# Editing an antibody Fv against a VanZ-like protein

The target was a VanZ-like domain-containing protein from Phycisphaerae: MNSAHGPLRPLARIAFVLYTTALLTATHWPGFSVSGPIDRTDLVIHCGAFCIWACLFYLARFVGGTCPTRRLIWTGVVGICFAAFDESTQPLFQRVFDWWDLLADCVGVLFGLGLIASARRVWPMFRGDLGS

The starting Fv, numbered sequentially along each chain, was: VH: DVQLQESGPSLVKPSQTLSLTCSVTGDSIFLNSWSWIRKFPGNRLEYMGYVPFADFAYYNPSLKSRISITRDTSKNQYYLDLNSVTTEDTATYYCANIKRYYWGQGTLVTVSA VL: DIVLTQSPATLSVTPGNSVSLSCRASQSSVYVVHWYQQKSHESPRLLIKATNILESGIPSRFSGSGSGTDFTLSINSVETEDFGMYFCQQFLDYTLTFGGGTKLEIK

Folding the sequences together gives this model.
Amino acid sequence: MNSAHGPLRPLARIAFVLYTTALLTATHWPGFSVSGPIDRTDLVIHCGAFCIWACLFYLARFVGGTCPTRRLIWTGVVGICFAAFDESTQPLFQRVFDWWDLLADCVGVLFGLGLIASARRVWPMFRGDLGS
Amino acid sequence: DVQLQESGPSLVKPSQTLSLTCSVTGDSIFLNSWSWIRKFPGNRLEYMGYVPFADFAYYNPSLKSRISITRDTSKNQYYLDLNSVTTEDTATYYCANIKRYYWGQGTLVTVSA
Amino acid sequence: DIVLTQSPATLSVTPGNSVSLSCRASQSSVYVVHWYQQKSHESPRLLIKATNILESGIPSRFSGSGSGTDFTLSINSVETEDFGMYFCQQFLDYTLTFGGGTKLEIK
């Protein structure tokens, strides 16, 4: 049984699990904060972190089968749900629920979807590695 | 810069409703969570309520039957209503954003006949 | 209900000496506490977050420690500007609680 993806899918899944674990640890660690040159640098980091998360989730192929469009839709849906879960569970670890953080997370997921869609158009051999 | 300013009466009679306004500049109250905190004359701090989103509030259980926190996003203001006050409600009242550590200057409200 | 018990209620100290303020949580699930200072006629100021992380702009003579249910704020070489009220605070599961406070006063 040869997968069309060879070792790429297992590596993507491992990377996703490790990244998601690190992300949840950072967003739930009491007292952890990031500062930078602007007032709300944490929003930029939220956006970037969830953009990366969305890209890794898409590559991991947990849902959507072989259809790239279905995988994009599921990445968006799961990503928004994950952002809501991530932010709403922070008060269990002495952190405050913040609507700006949730908004930045969602924008990050949408940017990730845009990057994936663009990559599929520019480099067909890279789109989903699913027989494009 | 975020600024919080409490306003309202400095004297309230027992059994009346204490009503305070928190005016916020430099940030939107719609997407932020705000709280009311009071300091009693003995320097004890008491959390009164926290509104994480929309009109869904978490109140201190000791106040739950008497307290209401509301907002007007068009004016960017939070409101505190504390019903049936007694002299034990005499305190300095603060509005605050606990996540960003912004506190208002506080307003002293005295409850006496 | 989560209760934070601070002791002593009042602590008198000569400037230059070191002190420790105690905060005990009623439940081990609290895990960490935050420390605030409030001087007369001022709003509370955050000193230490998550038990031992010093807030930006706070002098290094302040430090925090603790584990389980017992937490300590330490001030090395107390200065005259350090007198006032000190509160521990927790925010677990949408519940915000302050301790009863410790008044630090000149001996």

Every structure here was predicted, and every outcome came from comparing computed interfaces rather than from measurement.

## 1. Light-chain Phe91 to Asn

The first edit fell in CDR-L3. The starting design could not be placed reliably on the target, so the contacts of Phe91 were unknown. The model suggested that Asn left affinity higher than before. A defined complex emerged, with the Asn91 backbone hydrogen-bonded to target Gln94. Since that bond needed no particular side chain, the benefit may have come from removing a bulky ring. This candidate became the parent, the design on which further edits were made.

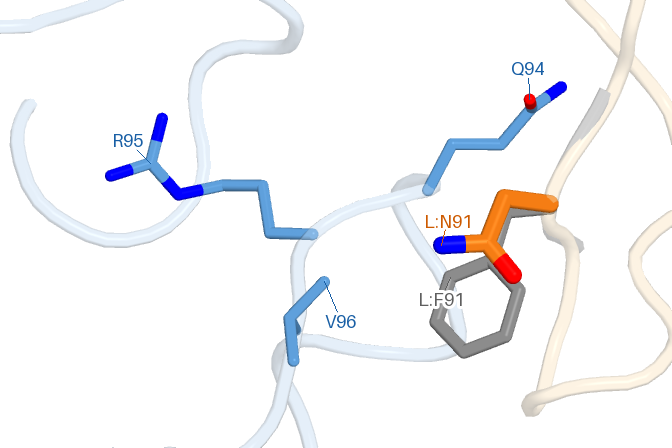
Light-chain Phe91 to Asn, with the old side chain gray, the new one orange, and target Gln94, Arg95 and Val96 blue. Only one of the repeated predictions is pictured each time, with dashes for its possible hydrogen bonds; only those that persist from model to model count as bonds in the text.

## 2. Heavy-chain Tyr58 to Phe and light-chain Leu92 to Val

Tyr58 in CDR-H2 had no consistent partner, while the CDR-L3 leucine rested against target Leu92 and Gln94. With both edits, predicted binding dropped sharply, and the parent stayed. The candidate had no dependable binding position. Shortening the leucine may have removed useful packing, but neither edit was tested alone.

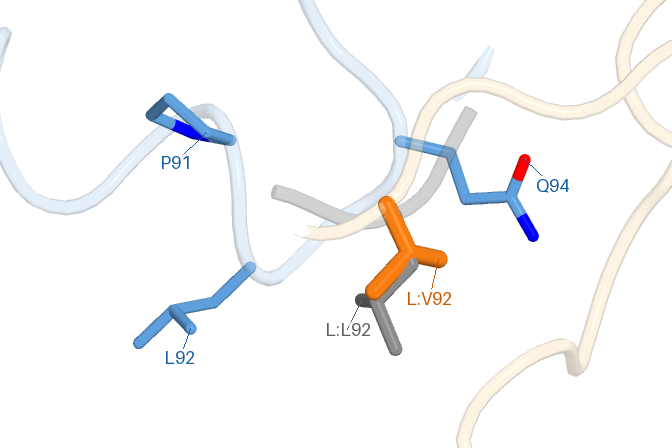
Light-chain Leu92 to Val beside target Pro91, Leu92 and Gln94.

## 3. Light-chain Val32 to Ala

Val32 in CDR-L1 held target Gln94 through packing and a backbone hydrogen bond. Against the parent, the Ala candidate ranked far lower for predicted binding and was discarded. The model no longer settled on a complex. Alanine offers the same backbone, so valine's branched side chain probably supported this site.

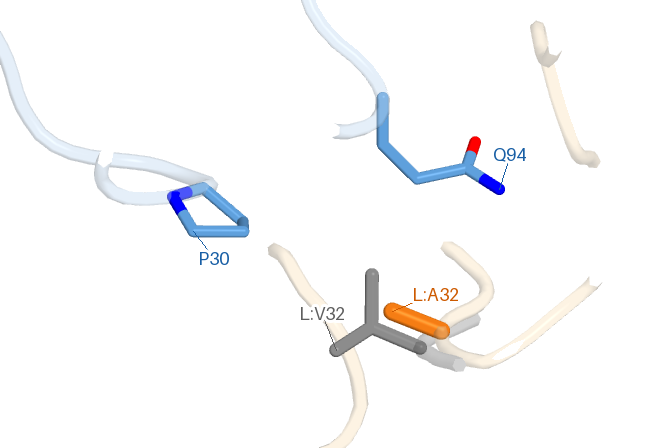
Light-chain Val32 to Ala near target Pro30 and Gln94.

## 4. Heavy-chain Asp27 to Arg

Asp27 in CDR-H1 sat close to another negative charge, target Asp39. The model indicated that Arg raised affinity. Arg27 lay against Asp39 and formed a salt bridge, so turning repulsion into attraction was the likely benefit. Elsewhere, heavy-chain Arg100 gave up its own bridge to Asp39, and light-chain Tyr94 gained contact with target Val96. The edit was carried forward.

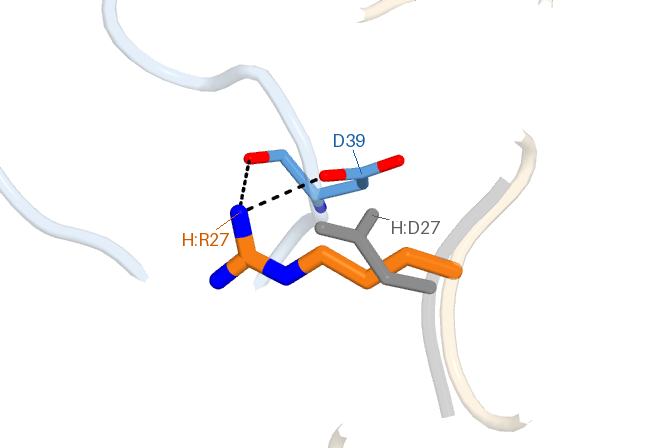
Heavy-chain Asp27 to Arg beside target Asp39.

## 5. Heavy-chain Phe53 to Trp and light-chain Asp93 to Glu

Phe53 in CDR-H2 leaned on target Trp99 and Trp100. Asp93 in CDR-L3 touched target Leu92 and shared a backbone-to-backbone hydrogen bond with target Pro91. With the pair in place, modelled binding fell steeply, and neither was kept. Both positions retained their contacts, although light-chain Tyr31 lost its bond to the backbone of target Phe93. The contacts did not readily explain so large a fall.

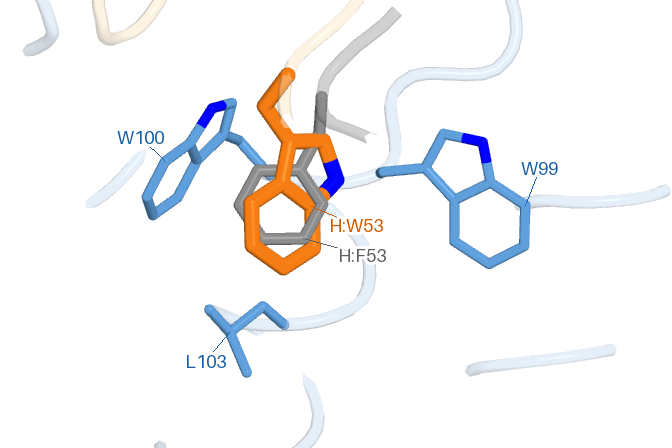
Heavy-chain Phe53 to Trp with target Trp99, Trp100 and Leu103.

## 6. Heavy-chain Pro52 to Val and Phe53 to Gln

These CDR-H2 neighbours both touched target Trp99, and Phe53 also reached target Trp100. The candidate ranked far below the parent for computed binding and was dropped. No reliable complex was found. Losing proline's rigidity, the aromatic surface facing the tryptophans, or both could have been responsible.

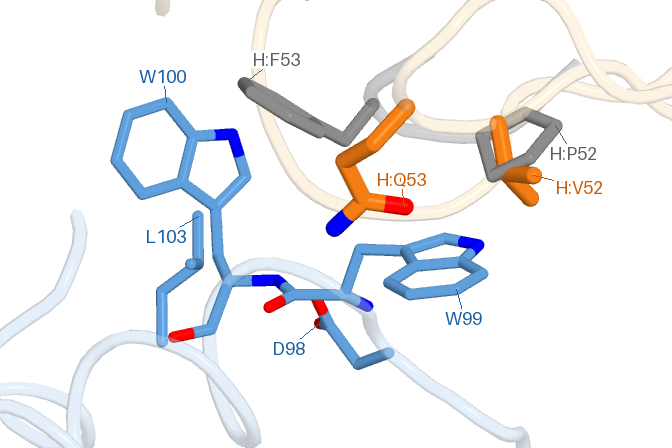
Heavy-chain Pro52 to Val and Phe53 to Gln, overlaid on the parent's pose, with target Asp98, Trp99, Trp100 and Leu103.

## 7. Heavy-chain Ala54 to Gly and Arg100 to Tyr

Ala54 in CDR-H2 made no lasting contact, while Arg100 in CDR-H3 faced the like charge of target Arg40. The model suggested that the pair increased affinity, and this candidate became the parent.

Tyr100 hydrogen-bonded to Arg40, while Gly54 still had no regular partner. Heavy-chain Tyr50 gained a bond to target Trp99, and a backbone bond to target Trp100 passed from heavy-chain Phe30 to Pro52, although heavy-chain Arg27 now lay near Arg40. Relief of repulsion at position 100 was a plausible cause, but glycine's flexibility may also have let CDR-H2 settle.

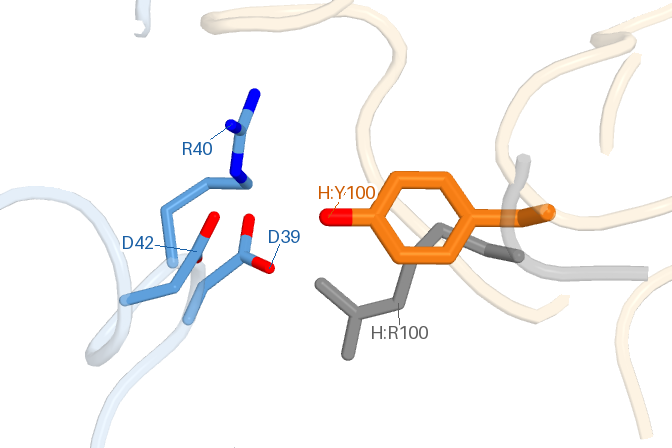
Heavy-chain Arg100 to Tyr among target Asp39, Arg40 and Asp42.

## 8. Light-chain Tyr31 to Ile

Tyr31 in CDR-L1 lay against target Pro30 and Phe93 and hydrogen-bonded to the latter's backbone. With Ile, predicted binding declined, so Tyr stayed. Ile31 made only a backbone bond to target Gln94. The lost ring contacts apparently outweighed gains elsewhere, including a salt bridge from heavy-chain Lys99 to target Asp42.

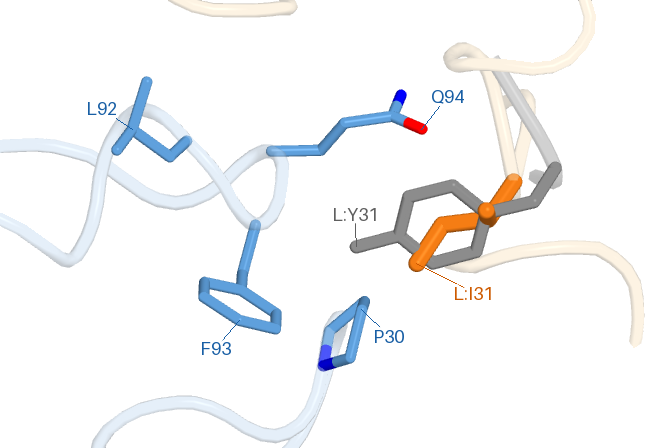
Light-chain Tyr31 to Ile with target Pro30, Leu92, Phe93 and Gln94.

## 9. Heavy-chain Leu31 to Tyr

Leu31 in CDR-H1 nestled against target Arg40 and Trp100, its backbone bonded to Arg40. Compared with the parent, the Tyr candidate ranked far lower for modelled binding and was set aside. The local contacts survived, but heavy-chain Tyr50 and Pro52 lost their hydrogen bonds to the target tryptophans. The larger side chain may have nudged that patch away from CDR-H2.

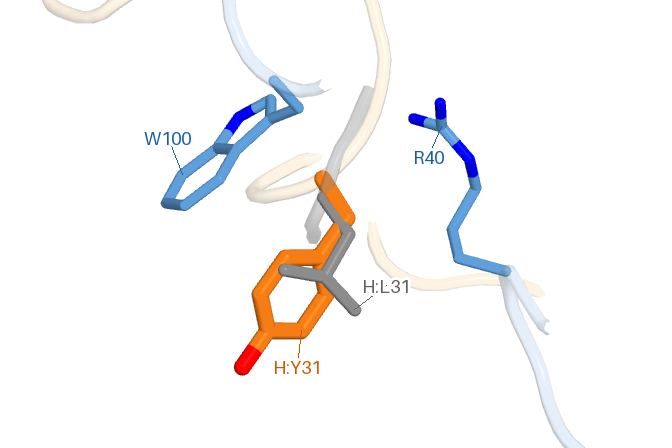
Heavy-chain Leu31 to Tyr beside target Arg40 and Trp100.

## 10. Heavy-chain Leu31 to Phe and light-chain Tyr31 to Thr

The leucine had touched target Arg40 and Trp100, and the tyrosine target Pro30 and Phe93. The model put affinity much lower after these edits, and the parent stood. Phe31 no longer packed against Arg40, Thr31 only grazed target Gln94, and heavy-chain Tyr50 and Pro52 lost contacts with target Trp99. Excess bulk at one site and a missing ring at the other could each have contributed.

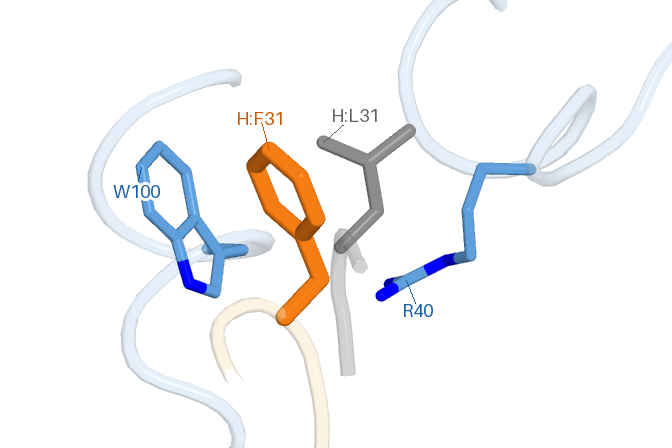
Heavy-chain Leu31 to Phe beside target Arg40 and Trp100.

## 11. Light-chain Asn91 to Tyr

Asn91 in CDR-L3 bonded through its backbone to target Gln94. When Tyr was tried, computed binding dropped, so Asn remained. Tyr91 kept that bond, added another to the Gln94 backbone and pressed against target Gln94 and Arg95, but light-chain Val30 lost its backbone bond to Gln94. As with the original Phe, a large ring seemed to suit this site poorly, despite the extra contacts.

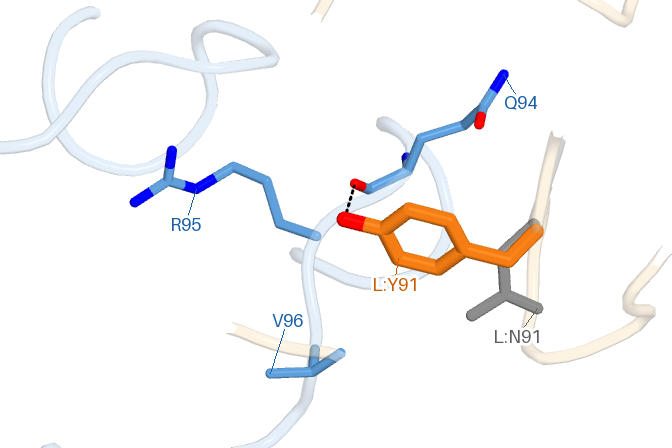
Light-chain Asn91 to Tyr with target Gln94, Arg95 and Val96.

## 12. Heavy-chain Tyr100 to Pro and light-chain Ile53 to Thr

Tyr100 hydrogen-bonded to target Arg40, and Ile53 in CDR-L2 rested on target Gly31. This candidate ranked far beneath the parent for predicted binding and went no further. Neither new residue kept a stable hold on the target, and CDR-H2 lost contacts with target Trp99. Proline lacks tyrosine's hydroxyl and may have reshaped CDR-H3, though the two edits' effects could not be separated.

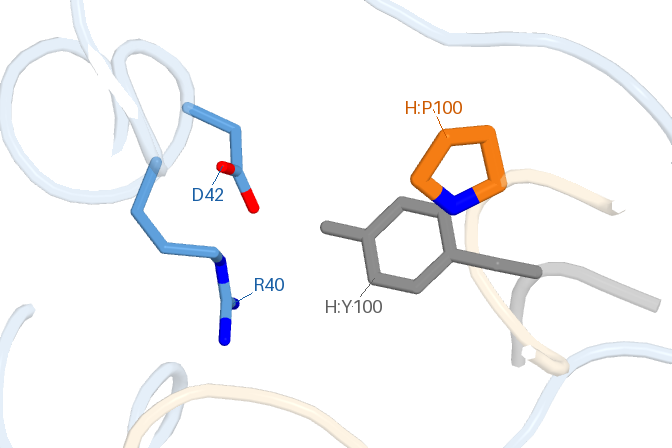
Heavy-chain Tyr100 to Pro near target Arg40 and Asp42.

## 13. Light-chain Tyr94 to Gln

Tyr94 in CDR-L3 spanned target Pro91 and Val96 and hydrogen-bonded to the backbone of target Phe97. The model suggested that Gln left affinity far lower, and Tyr was retained. Gln94 kept only the Pro91 contact, and CDR-H2 again loosened around target Trp99. A flexible amide probably could not match the ring's breadth and reach.

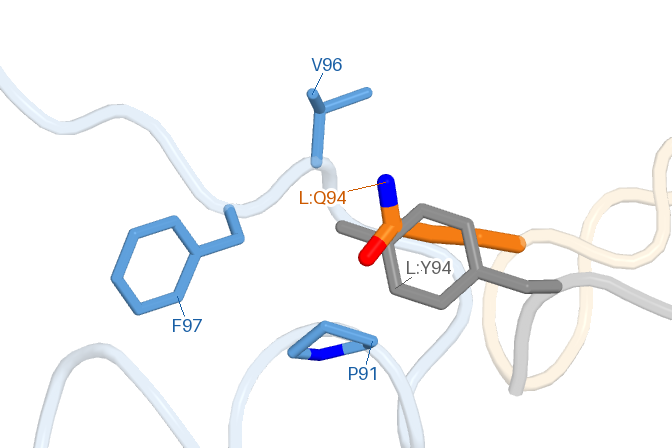
Light-chain Tyr94 to Gln with target Pro91, Val96 and Phe97.

## 14. Heavy-chain Phe53 to Ile

Phe53 in CDR-H2 contacted both target Trp99 and Trp100. With Ile, modelled binding fell heavily, and the edit was dropped. Ile53 reached only Trp99, while heavy-chain Leu31, Tyr50 and Pro52 each lost a contact. This single edit implied that hydrophobicity alone was insufficient and that the phenyl ring's shape mattered.

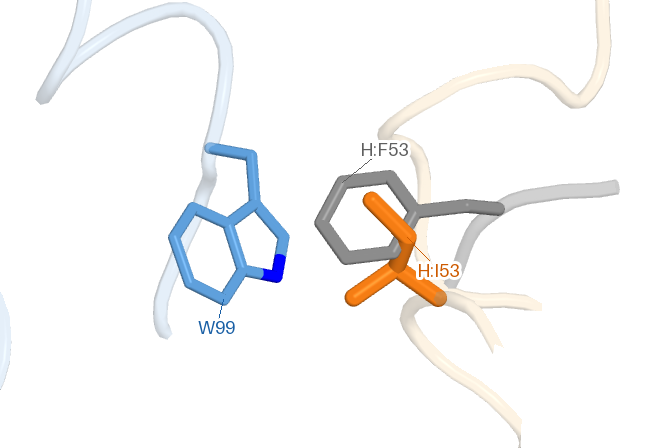
Heavy-chain Phe53 to Ile beside target Trp99, with the parent overlaid on the new pose.

## 15. Heavy-chain Phe30 to Tyr

Phe30 in CDR-H1 only brushed target Asp39. The Tyr candidate ranked about level with the parent for predicted binding and did not replace it. Tyr30 made glancing contact with target Asp39 and Trp100, so the added hydroxyl probably had little to gain or disturb.

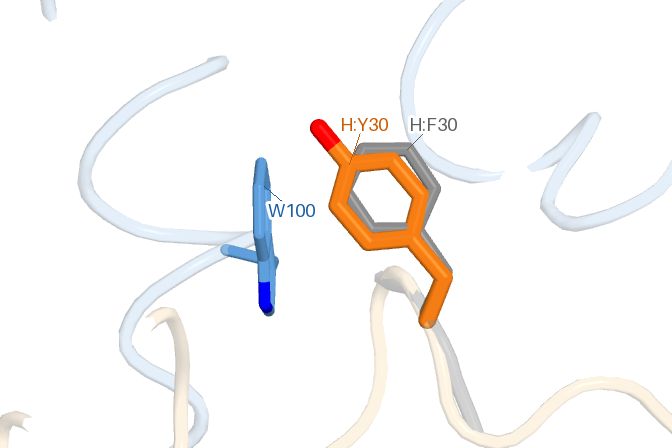
Heavy-chain Phe30 to Tyr near target Trp100.

## 16. Light-chain Tyr31 to Phe

Tyr31 in CDR-L1 covered target Pro30 and Phe93 and bonded to the Phe93 backbone. The model suggested that Phe left affinity about where it was, and the parent was kept. Phe31 lost the hydrogen bond but preserved the packing. Together with the Ile result, this pointed to the ring as more important than the hydroxyl.

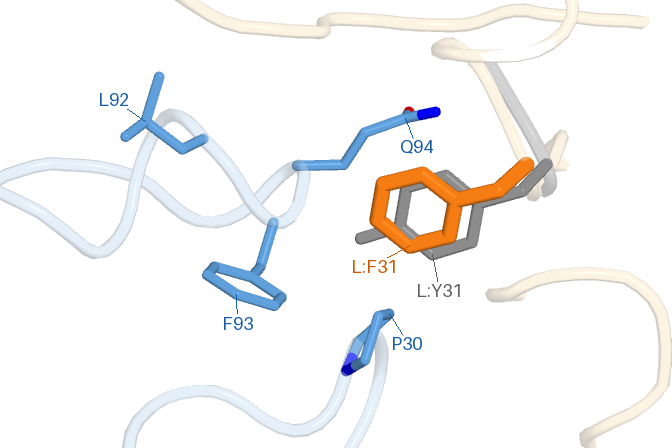
Light-chain Tyr31 to Phe with target Pro30, Leu92, Phe93 and Gln94.

## The final design

Candidate 7 was the best overall, with a confidently modelled interface and far better predicted binding than the start. It carried light-chain Phe91 to Asn and heavy-chain Asp27 to Arg, Ala54 to Gly and Arg100 to Tyr.

Its sequence was: VH: DVQLQESGPSLVKPSQTLSLTCSVTGRSIFLNSWSWIRKFPGNRLEYMGYVPFGDFAYYNPSLKSRISITRDTSKNQYYLDLNSVTTEDTATYYCANIKYYYWGQGTLVTVSA VL: DIVLTQSPATLSVTPGNSVSLSCRASQSSVYVVHWYQQKSHESPRLLIKATNILESGIPSRFSGSGSGTDFTLSINSVETEDFGMYFCQQNLDYTLTFGGGTKLEIK

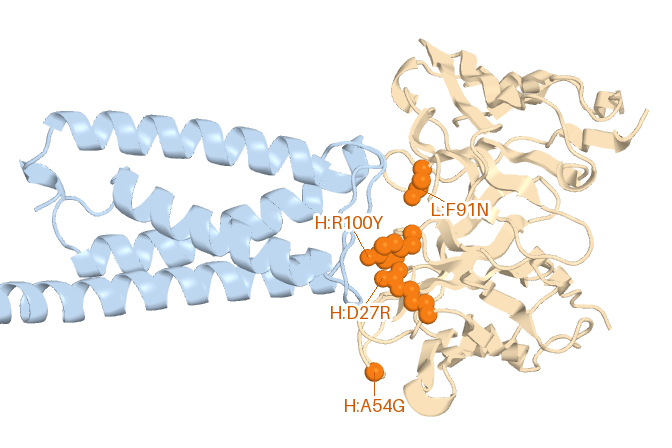
The final complex, with the target pale blue, the binder pale orange and the side chains that differ from the start as orange spheres.

## What this target wants from a binder

On the light chain, the predictions favored modestly sized side chains around target Gln94, which the backbones of Val30, Val32 and Asn91 held by hydrogen bonds. Position 91 did better with a small polar residue than with a ring, while position 32 preferred valine's bulk to alanine. Rings were favored nearby: Tyr or Phe at position 31 against target Pro30 and Phe93, and Tyr at position 94 across target Pro91 and Val96.

On the heavy chain, they favored a positive charge at position 27 opposite target Asp39 and, in company with Gly54, a neutral hydrogen-bonding Tyr100 opposite target Arg40. Heavy-chain Lys99, never edited, formed salt bridges to target Asp98 and Asp101. Target Trp99 and Trp100 were best served by a close hydrophobic fit from heavy-chain Leu31, Pro52 and Phe53, supported by Tyr50 and Tyr58.

The predictions argued against an acid facing target Asp39, aromatic bulk at heavy-chain 31 or light-chain 91, and removing the rings at heavy-chain 53 or light-chain 31 and 94. They also cautioned against judging an edit by its own contacts, since keeping or adding these sometimes came with losses in a neighbouring loop.